# Mutating a minibinder against an Asp23/Gls24 family protein

The target is an Asp23/Gls24 family envelope stress response protein from Calorimonas adulescens, possibly a single domain of it.

Target sequence: MAMAVYTKELGTVEISDDVVAAIAGLVTLEIKGVANMSGGVVDGITEVIGRKNLAKGIKVKSNERDVTIDANIVINYGDSIPEVSDNIQRKIKNDVEKYTGLNVVGVNVHVVGISQPEEAKNQQASREDTLQDVVQTT

Starting sequence of the 70-residue minibinder: DALERFRAAVERLIRILARFFSEAGYDLQSVDVVPDPDDPNRLTIRMEFRDRETGEPIYQNFTLRFRDLQ

In silico complex, binder last:
């Protein structure tokens, strides 16, 4: 954990990356078309306790005042990936810069899945890449 | 002076986080400001939220360090 917040008017406030990740995660979940955040690896400690990780699906890399944010999302079926991704990028950049003074140099949106409506009722085979790739459930 | 200017920004950040967390289903219960004994320009902000669905506590901490450019 480490990062720098830079404001030319006031000086520097260093803020930890996990707050930036929490802001980005919260903002992303509010964007229309985002079904969920997808954490690839639970931090290995607390998923079992049922605690929500507000930074789930978000990774932040910081260098002085510059931050790069990666968001892993599951998009709703039928929503436009380019449009949802653009909205996420704009909203994260605006809110993080507005409230922390950081310079968001990049927001990378990774669509890792599509939320399927009633498809689970009729079959599982066609979505094996999403659920059977989670073979760790074995 | 500089800390007072940054204090307003910190309070705004806390309020913004509280609002965002509340919209995500987490109600702010307390905020604790912990000075760093080794660095007078460094603070740890400890925020406790309650998950509205489960009633369980969720903790979000962040560290602030101030450098005055003025």

At the start, the binder's first helix rests on a largely hydrophobic target surface that includes Val19, Leu26, Val27 and Tyr99. The binder's third strand and the following loop pair with the target backbone from Thr12 to Ser16. All structures and outcomes here come from computation, and none is measured.

## 1. Leucine 64 to phenylalanine

If the binder is given phenylalanine in place of leucine 64, it is predicted to bind the target worse. Leu64, on the third strand, packs against target Val13 and Ile15. The mutant cannot be placed reliably on the target, perhaps because a rigid ring is too bulky beside the paired strands. Leucine stays.

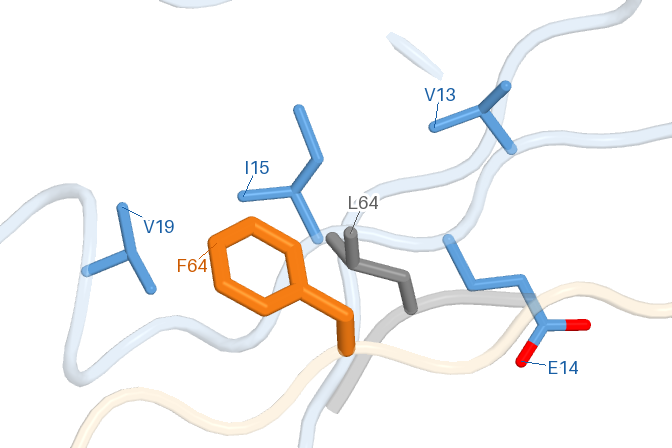
Leucine 64 to phenylalanine near target Val13, Glu14, Ile15 and Val19, with the old side chain gray, the new one orange and target residues blue. These views use one predicted model apiece and draw its polar contacts as dashes; some don't hold up in repeat predictions, and the text doesn't count them.

## 2. Alanine 24 to glutamate

My read on alanine 24 to glutamate is a probable loss in predicted affinity. Ala24, in the first helix, touches target Leu26, while the mutant has no dependable binding position. Target Glu30 lies nearby, so repulsion between the acids is a plausible cause. The mutation is dropped.

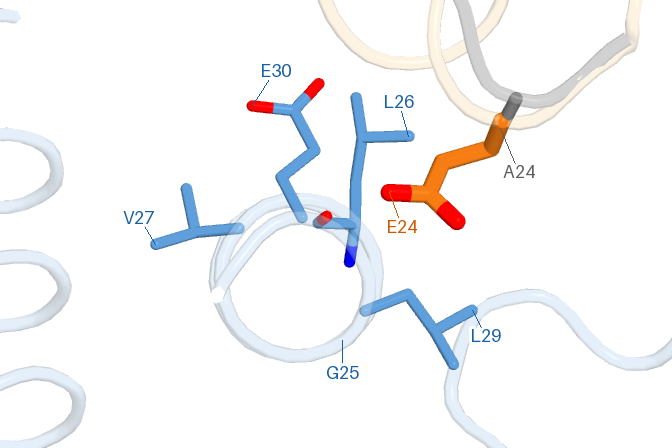
Alanine 24 to glutamate, laid onto the earlier design's pose, near target Leu26, Val27 and Glu30.

## 3. Phenylalanine 20 to glutamine

With phenylalanine 20 changed to glutamine, the modelled complex seems much more loosely bound. From the first helix, Phe20 packs against target Leu26, Val27 and Tyr99. A polar amide is probably a poor substitute on this greasy surface, and the mutant's placement becomes uncertain. Phenylalanine is kept.

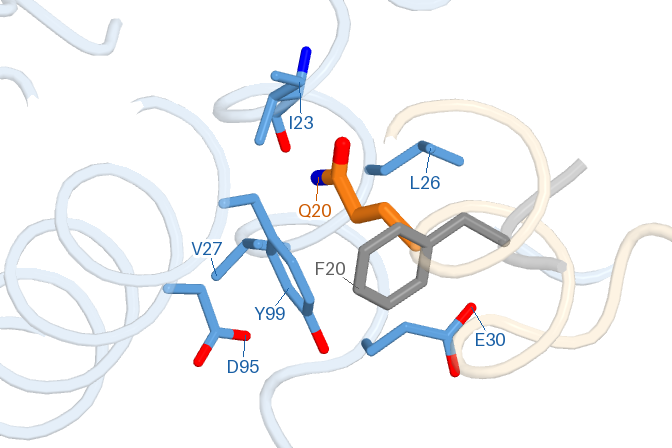
Phenylalanine 20 to glutamine among target Ile23, Leu26, Val27 and Tyr99.

## 4. Leucine 13 to glutamine

Versus the best design so far, the leucine 13 to glutamine mutant is predicted to be the stronger binder. Leu13, in the first helix, only grazes target Ile15 and Tyr99. Gln13 packs on Ile15 and hydrogen bonds to the Tyr99 backbone, which leucine's side chain cannot do.

The whole binder also shifts. Its Ala2 and Leu3 gain contact with target Leu10, and its Phe6 with target Tyr6. Meanwhile, binder Phe62 leaves target Val19 and binder Thr63 loses its hydrogen bonds to target Ser16. The benefit may come from both the new bond and the new seating. Gln13 is carried forward.

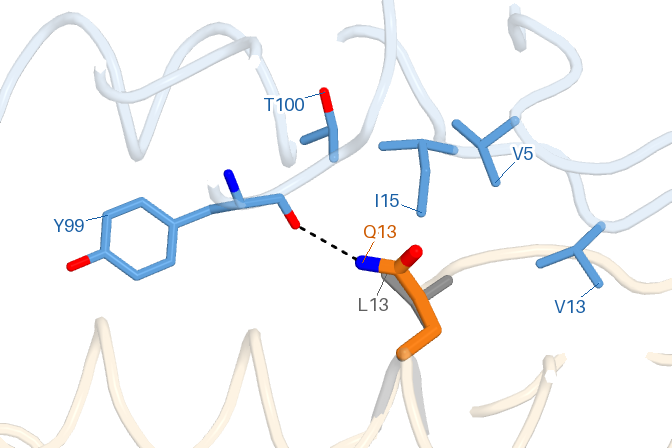
Leucine 13 to glutamine, with the old binder laid onto the new pose, near target Ile15, Tyr99 and Thr100.

## 5. Phenylalanine 21 to tyrosine

For phenylalanine 21 to tyrosine, the model predicts severely impaired binding. Phe21, in the first helix, packs on target Ala22 and Leu26. Tyrosine keeps these partners and adds target Leu54, while binder Phe6 loses target Tyr6. The contacts hardly explain so large a drop, though burying a hydroxyl among nonpolar groups could be costly. Phe21 remains.

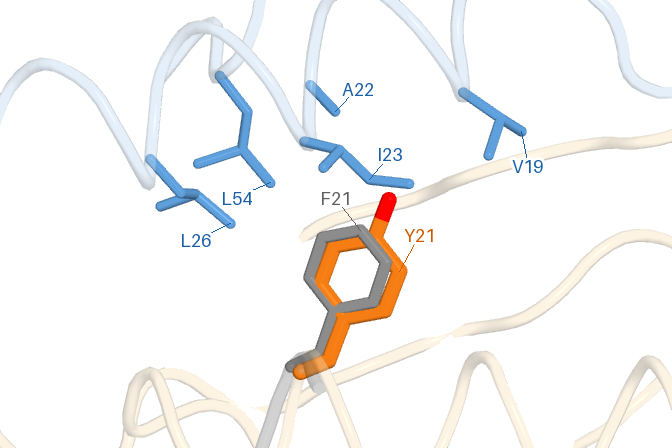
Phenylalanine 21 to tyrosine beside target Ala22, Leu26 and Leu54.

## 6. Tyrosine 26 to glutamate

If binder tyrosine 26 becomes glutamate, the design is expected to bind far worse. This first-strand tyrosine packs on target Leu26 and Leu54 and hydrogen bonds to target Lys52. The mutant yields no trustworthy arrangement. Glutamate could in principle pair with the lysine, but it probably cannot replace the ring's cover over the leucines. Tyrosine is retained.

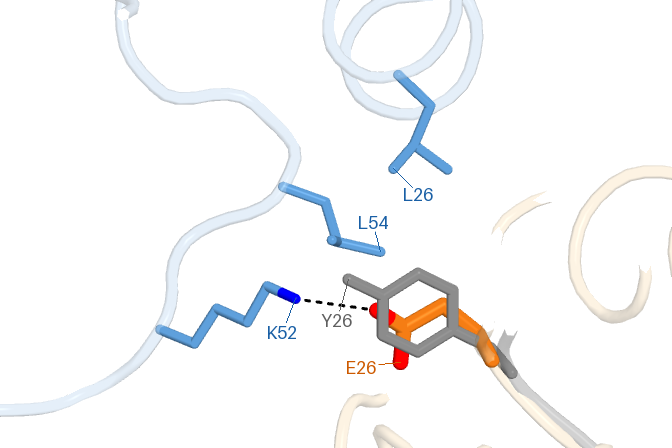
Binder tyrosine 26 to glutamate near target Leu26, Lys52 and Leu54.

## 7. Phenylalanine 20 to leucine

I read phenylalanine 20 to leucine as a large loss in computed affinity. In the current pose, Phe20 contacts target Ile23, Leu26, Val27 and Tyr99. Leucine is hydrophobic too, yet the model cannot seat the mutant with confidence. Together with the glutamine result, this suggests that the ring's size and flat shape matter. Phe20 stays.

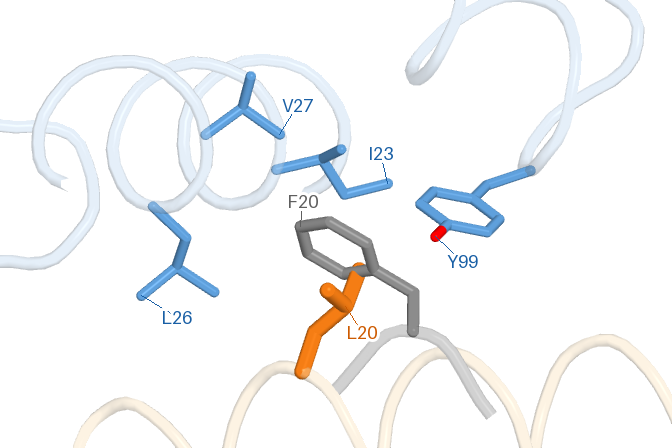
Phenylalanine 20 to leucine against target Ile23, Leu26, Val27 and Tyr99.

## 8. Alanine 2 to asparagine

With alanine 2 changed to asparagine, the predicted complex seems more loosely bound. Both side chains touch target Leu10 from the start of the first helix, but in the mutant binder Phe6 loses target Thr12. Asparagine is more polar and less favorable to helices, which may unsettle this end. Alanine is kept.

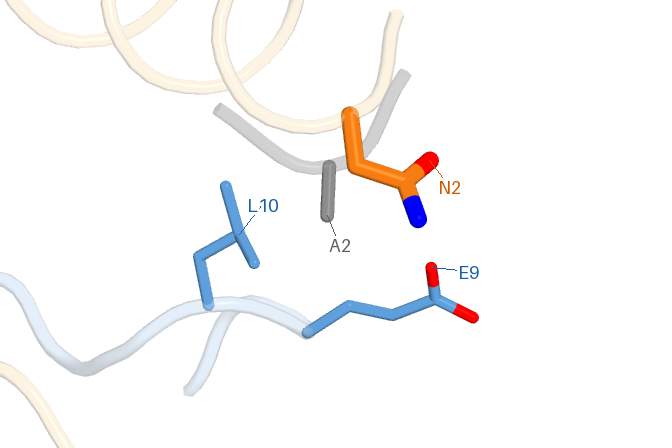
Alanine 2 to asparagine next to target Glu9 and Leu10.

## 9. Arginine 65 to methionine

Against the best design so far, the arginine 65 to methionine mutant is predicted to be the weaker binder. Arg65, on the third strand, pairs its backbone with target Thr12, and both packs on and forms a salt bridge with target Glu14. Methionine preserves the pairing and packing and adds a backbone hydrogen bond to Thr12, but cannot make the salt bridge. Binder Arg67 also loses its packing on target Leu10. The missing charge is the likeliest cause, and Arg65 stays.

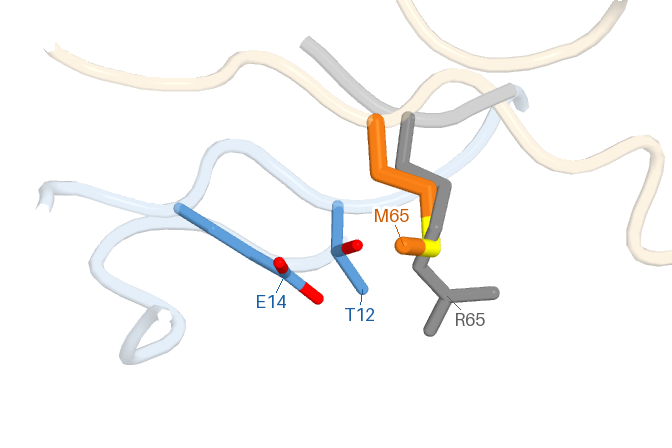
Arginine 65 to methionine beside target Thr12 and Glu14.

## 10. Phenylalanine 20 to tryptophan

The computed result for phenylalanine 20 to tryptophan is greatly impaired binding. Where Phe20 fits among target Ile23, Leu26, Val27 and Tyr99, the larger ring leaves the binder without a reliable placement. Polar, smaller and larger replacements all fare badly, suggesting a site closely matched to phenylalanine, which is retained.

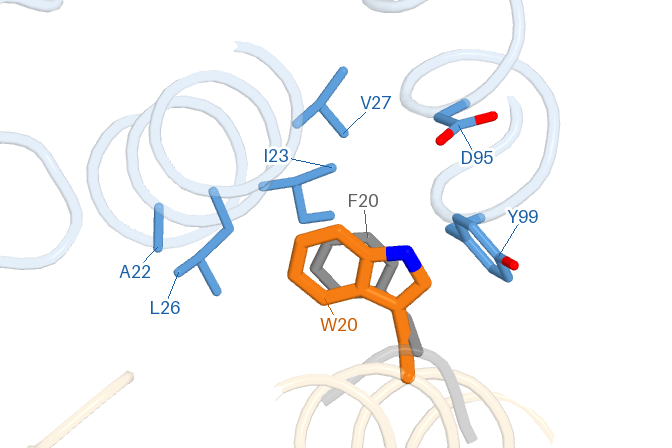
Phenylalanine 20 to tryptophan among target Ala22, Ile23, Leu26, Val27, Asp95 and Tyr99.

## 11. Phenylalanine 6 to valine

Give the binder valine in place of phenylalanine 6, and it is predicted to bind worse. From the first helix, Phe6 spreads over target Tyr6, Leu10, Gly11, Thr12 and Val13. Valine reaches only target Thr7 and Leu10, and binder Ala9 loses target Tyr6. The short side chain probably covers too little of this surface, so Phe6 remains.

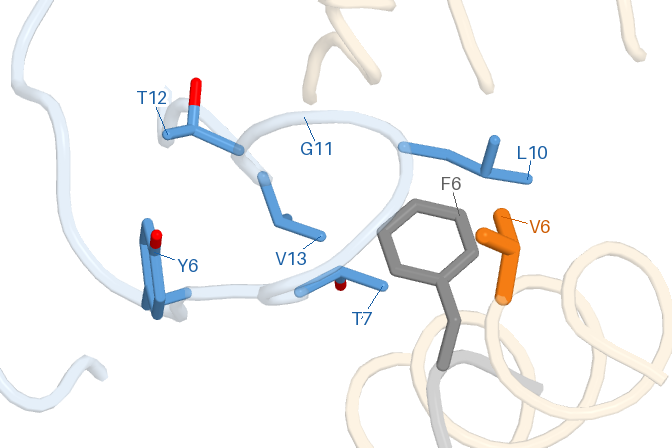
Phenylalanine 6 to valine near target Tyr6, Thr7, Leu10, Gly11, Thr12 and Val13.

## 12. Glutamine 13 to arginine

My reading of glutamine 13 to arginine is that the predicted affinity falls. Arginine keeps glutamine's packing on target Ile15 and its hydrogen bond to the target Tyr99 backbone, and adds target Thr100. Binder Phe6, however, loses target Tyr6. The contacts give no clear explanation, though the extra length or charge may fit less well than a neutral amide. Gln13 is kept.

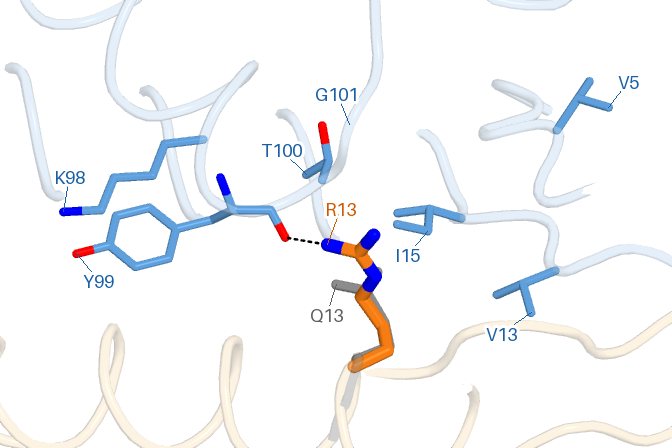
Glutamine 13 to arginine near target Ile15, Lys98, Tyr99 and Thr100.

## 13. Glutamine 60 to leucine

With glutamine 60 changed to leucine, the modelled complex seems more tightly bound. Gln60, on the third strand, merely brushes target Asp18, Val19, Ala22 and Leu54. Leucine packs on Val19, and binder Phe21 gains contact with target Ile23. A nonpolar side chain plausibly seals this edge of the hydrophobic patch better. Leu60 joins Gln13 in the best design so far.

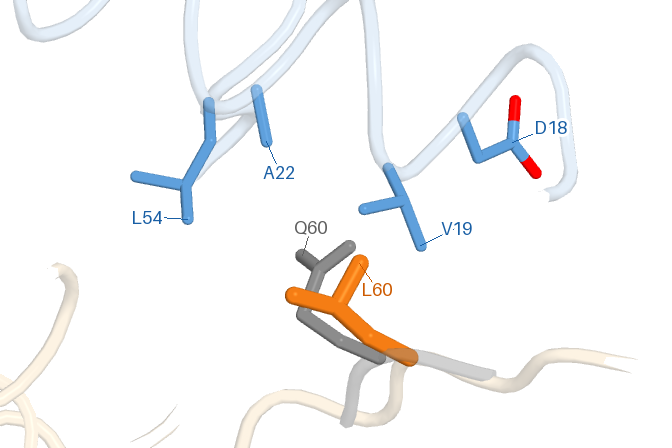
Glutamine 60 to leucine beside target Asp18, Val19, Ala22 and Leu54.

## 14. Alanine 24 to arginine

Compared with the best design so far, the alanine 24 to arginine mutant is predicted to be the stronger binder. Arginine keeps alanine's contact with target Leu26 and adds a salt bridge to target Glu30. That attraction apparently outweighs the nearby like charge of target Lys91. The earlier glutamate result fits the same inference, that this position favors positive charge. Arg24 is carried forward.

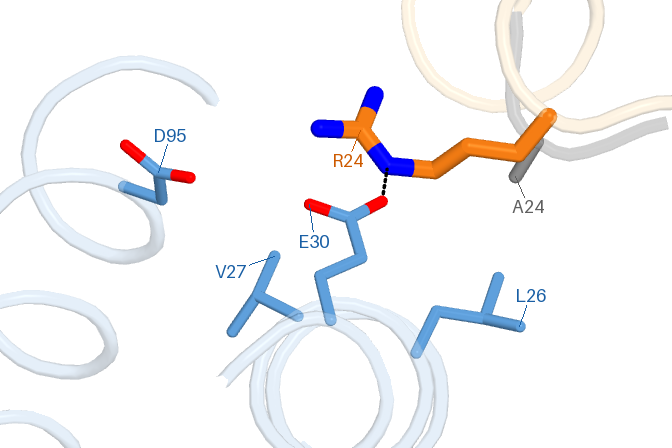
Alanine 24 to arginine near target Leu26, Val27, Glu30 and Asp95.

## 15. Aspartate 51 to glutamine

For aspartate 51 to glutamine, the model predicts impaired binding. Asp51, on the second strand, forms a salt bridge with target Lys52, which neutral glutamine scarcely contacts. Binder Tyr26 also loses its hydrogen bond to that lysine, so the aspartate may hold Lys52 in position for both interactions. Asp51 stays.

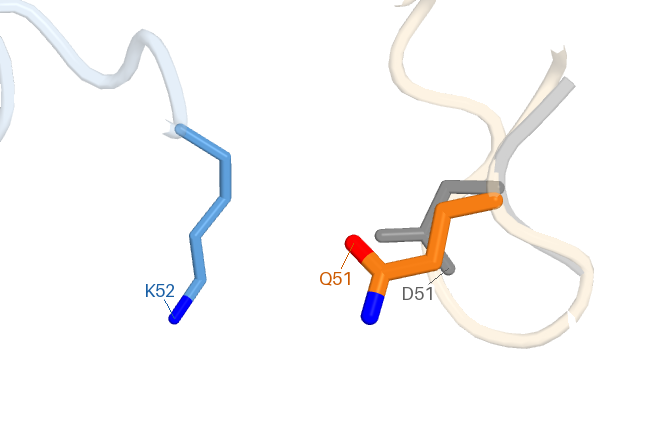
Aspartate 51 to glutamine facing target Lys52.

## 16. Asparagine 61 to proline

If asparagine 61 is replaced by proline, the binder is expected to hold the target less well. Both residues make a backbone hydrogen bond to target Ser16 from the third strand. In the mutant, binder Leu69 gains target Leu10, but binder Leu60 loses target Val19. Proline's constrained backbone may pull its neighbor out of place. Asparagine is retained.

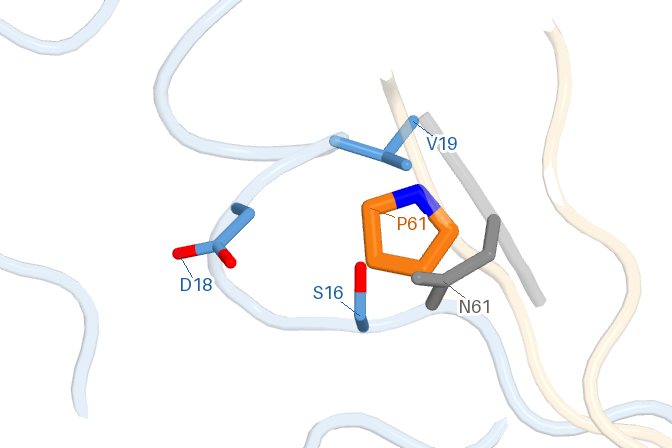
Asparagine 61 to proline near target Ser16, Asp18 and Val19.

## 17. Leucine 3 to arginine

I read leucine 3 to arginine as a steep loss in modelled affinity. Leu3, early in the first helix, packs on target Leu10, whereas arginine finds no stable partner on the target. Binder Leu60 also loses target Val19. Removing a hydrophobic anchor may loosen the binder well beyond the mutated position. Leu3 is kept.

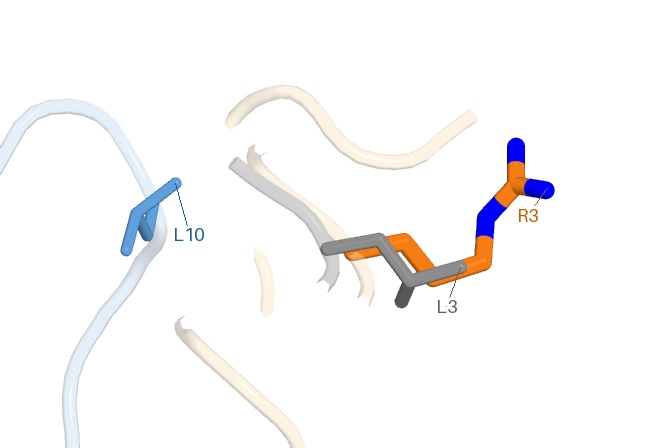
Leucine 3 to arginine next to target Leu10.

## The final design and what the target wants

The best design overall combines leucine 13 to glutamine, glutamine 60 to leucine and alanine 24 to arginine. It is predicted to bind far better than the starting design, with a confidently modelled interface.

Final sequence: DALERFRAAVERQIRILARFFSERGYDLQSVDVVPDPDDPNRLTIRMEFRDRETGEPIYLNFTLRFRDLQ

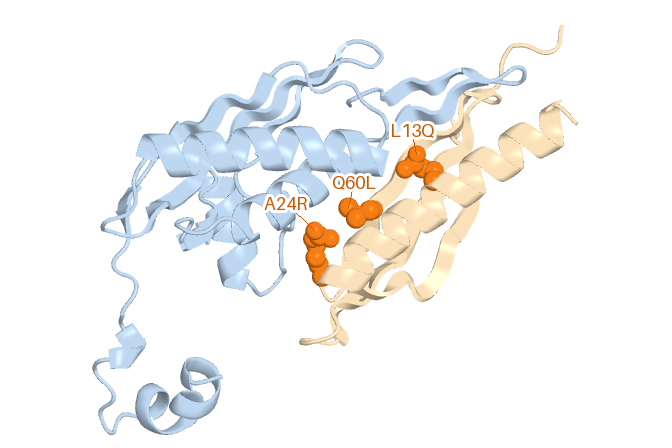
The final complex, with the target pale blue, the binder pale orange and the side chains that differ from the start as orange spheres.

The predictions favor closely fitted hydrophobic cover for the target's helical face. Binder position 20 needs phenylalanine against target Ile23, Leu26, Val27 and Tyr99, supported by binder Phe21, Tyr26 and Leu60. Near target Leu10, the binder does best with a small Ala2, a nonpolar Leu3 and an aromatic Phe6. Its third strand pairs along target Thr12 to Ser16, with leucine preferred to phenylalanine at position 64.

Polar residues are favored where they have a specific partner: binder Gln13 for the target Tyr99 backbone, binder Arg24 for target Glu30, binder Arg65 for target Glu14, and binder Asp51 for target Lys52.

The predictions argue against resizing the ring at binder position 20, adding a hydroxyl at 21, putting polar groups in place of hydrophobic anchors, placing an acid at 24, neutralizing the salt bridges at 51 and 65, or introducing proline at 61.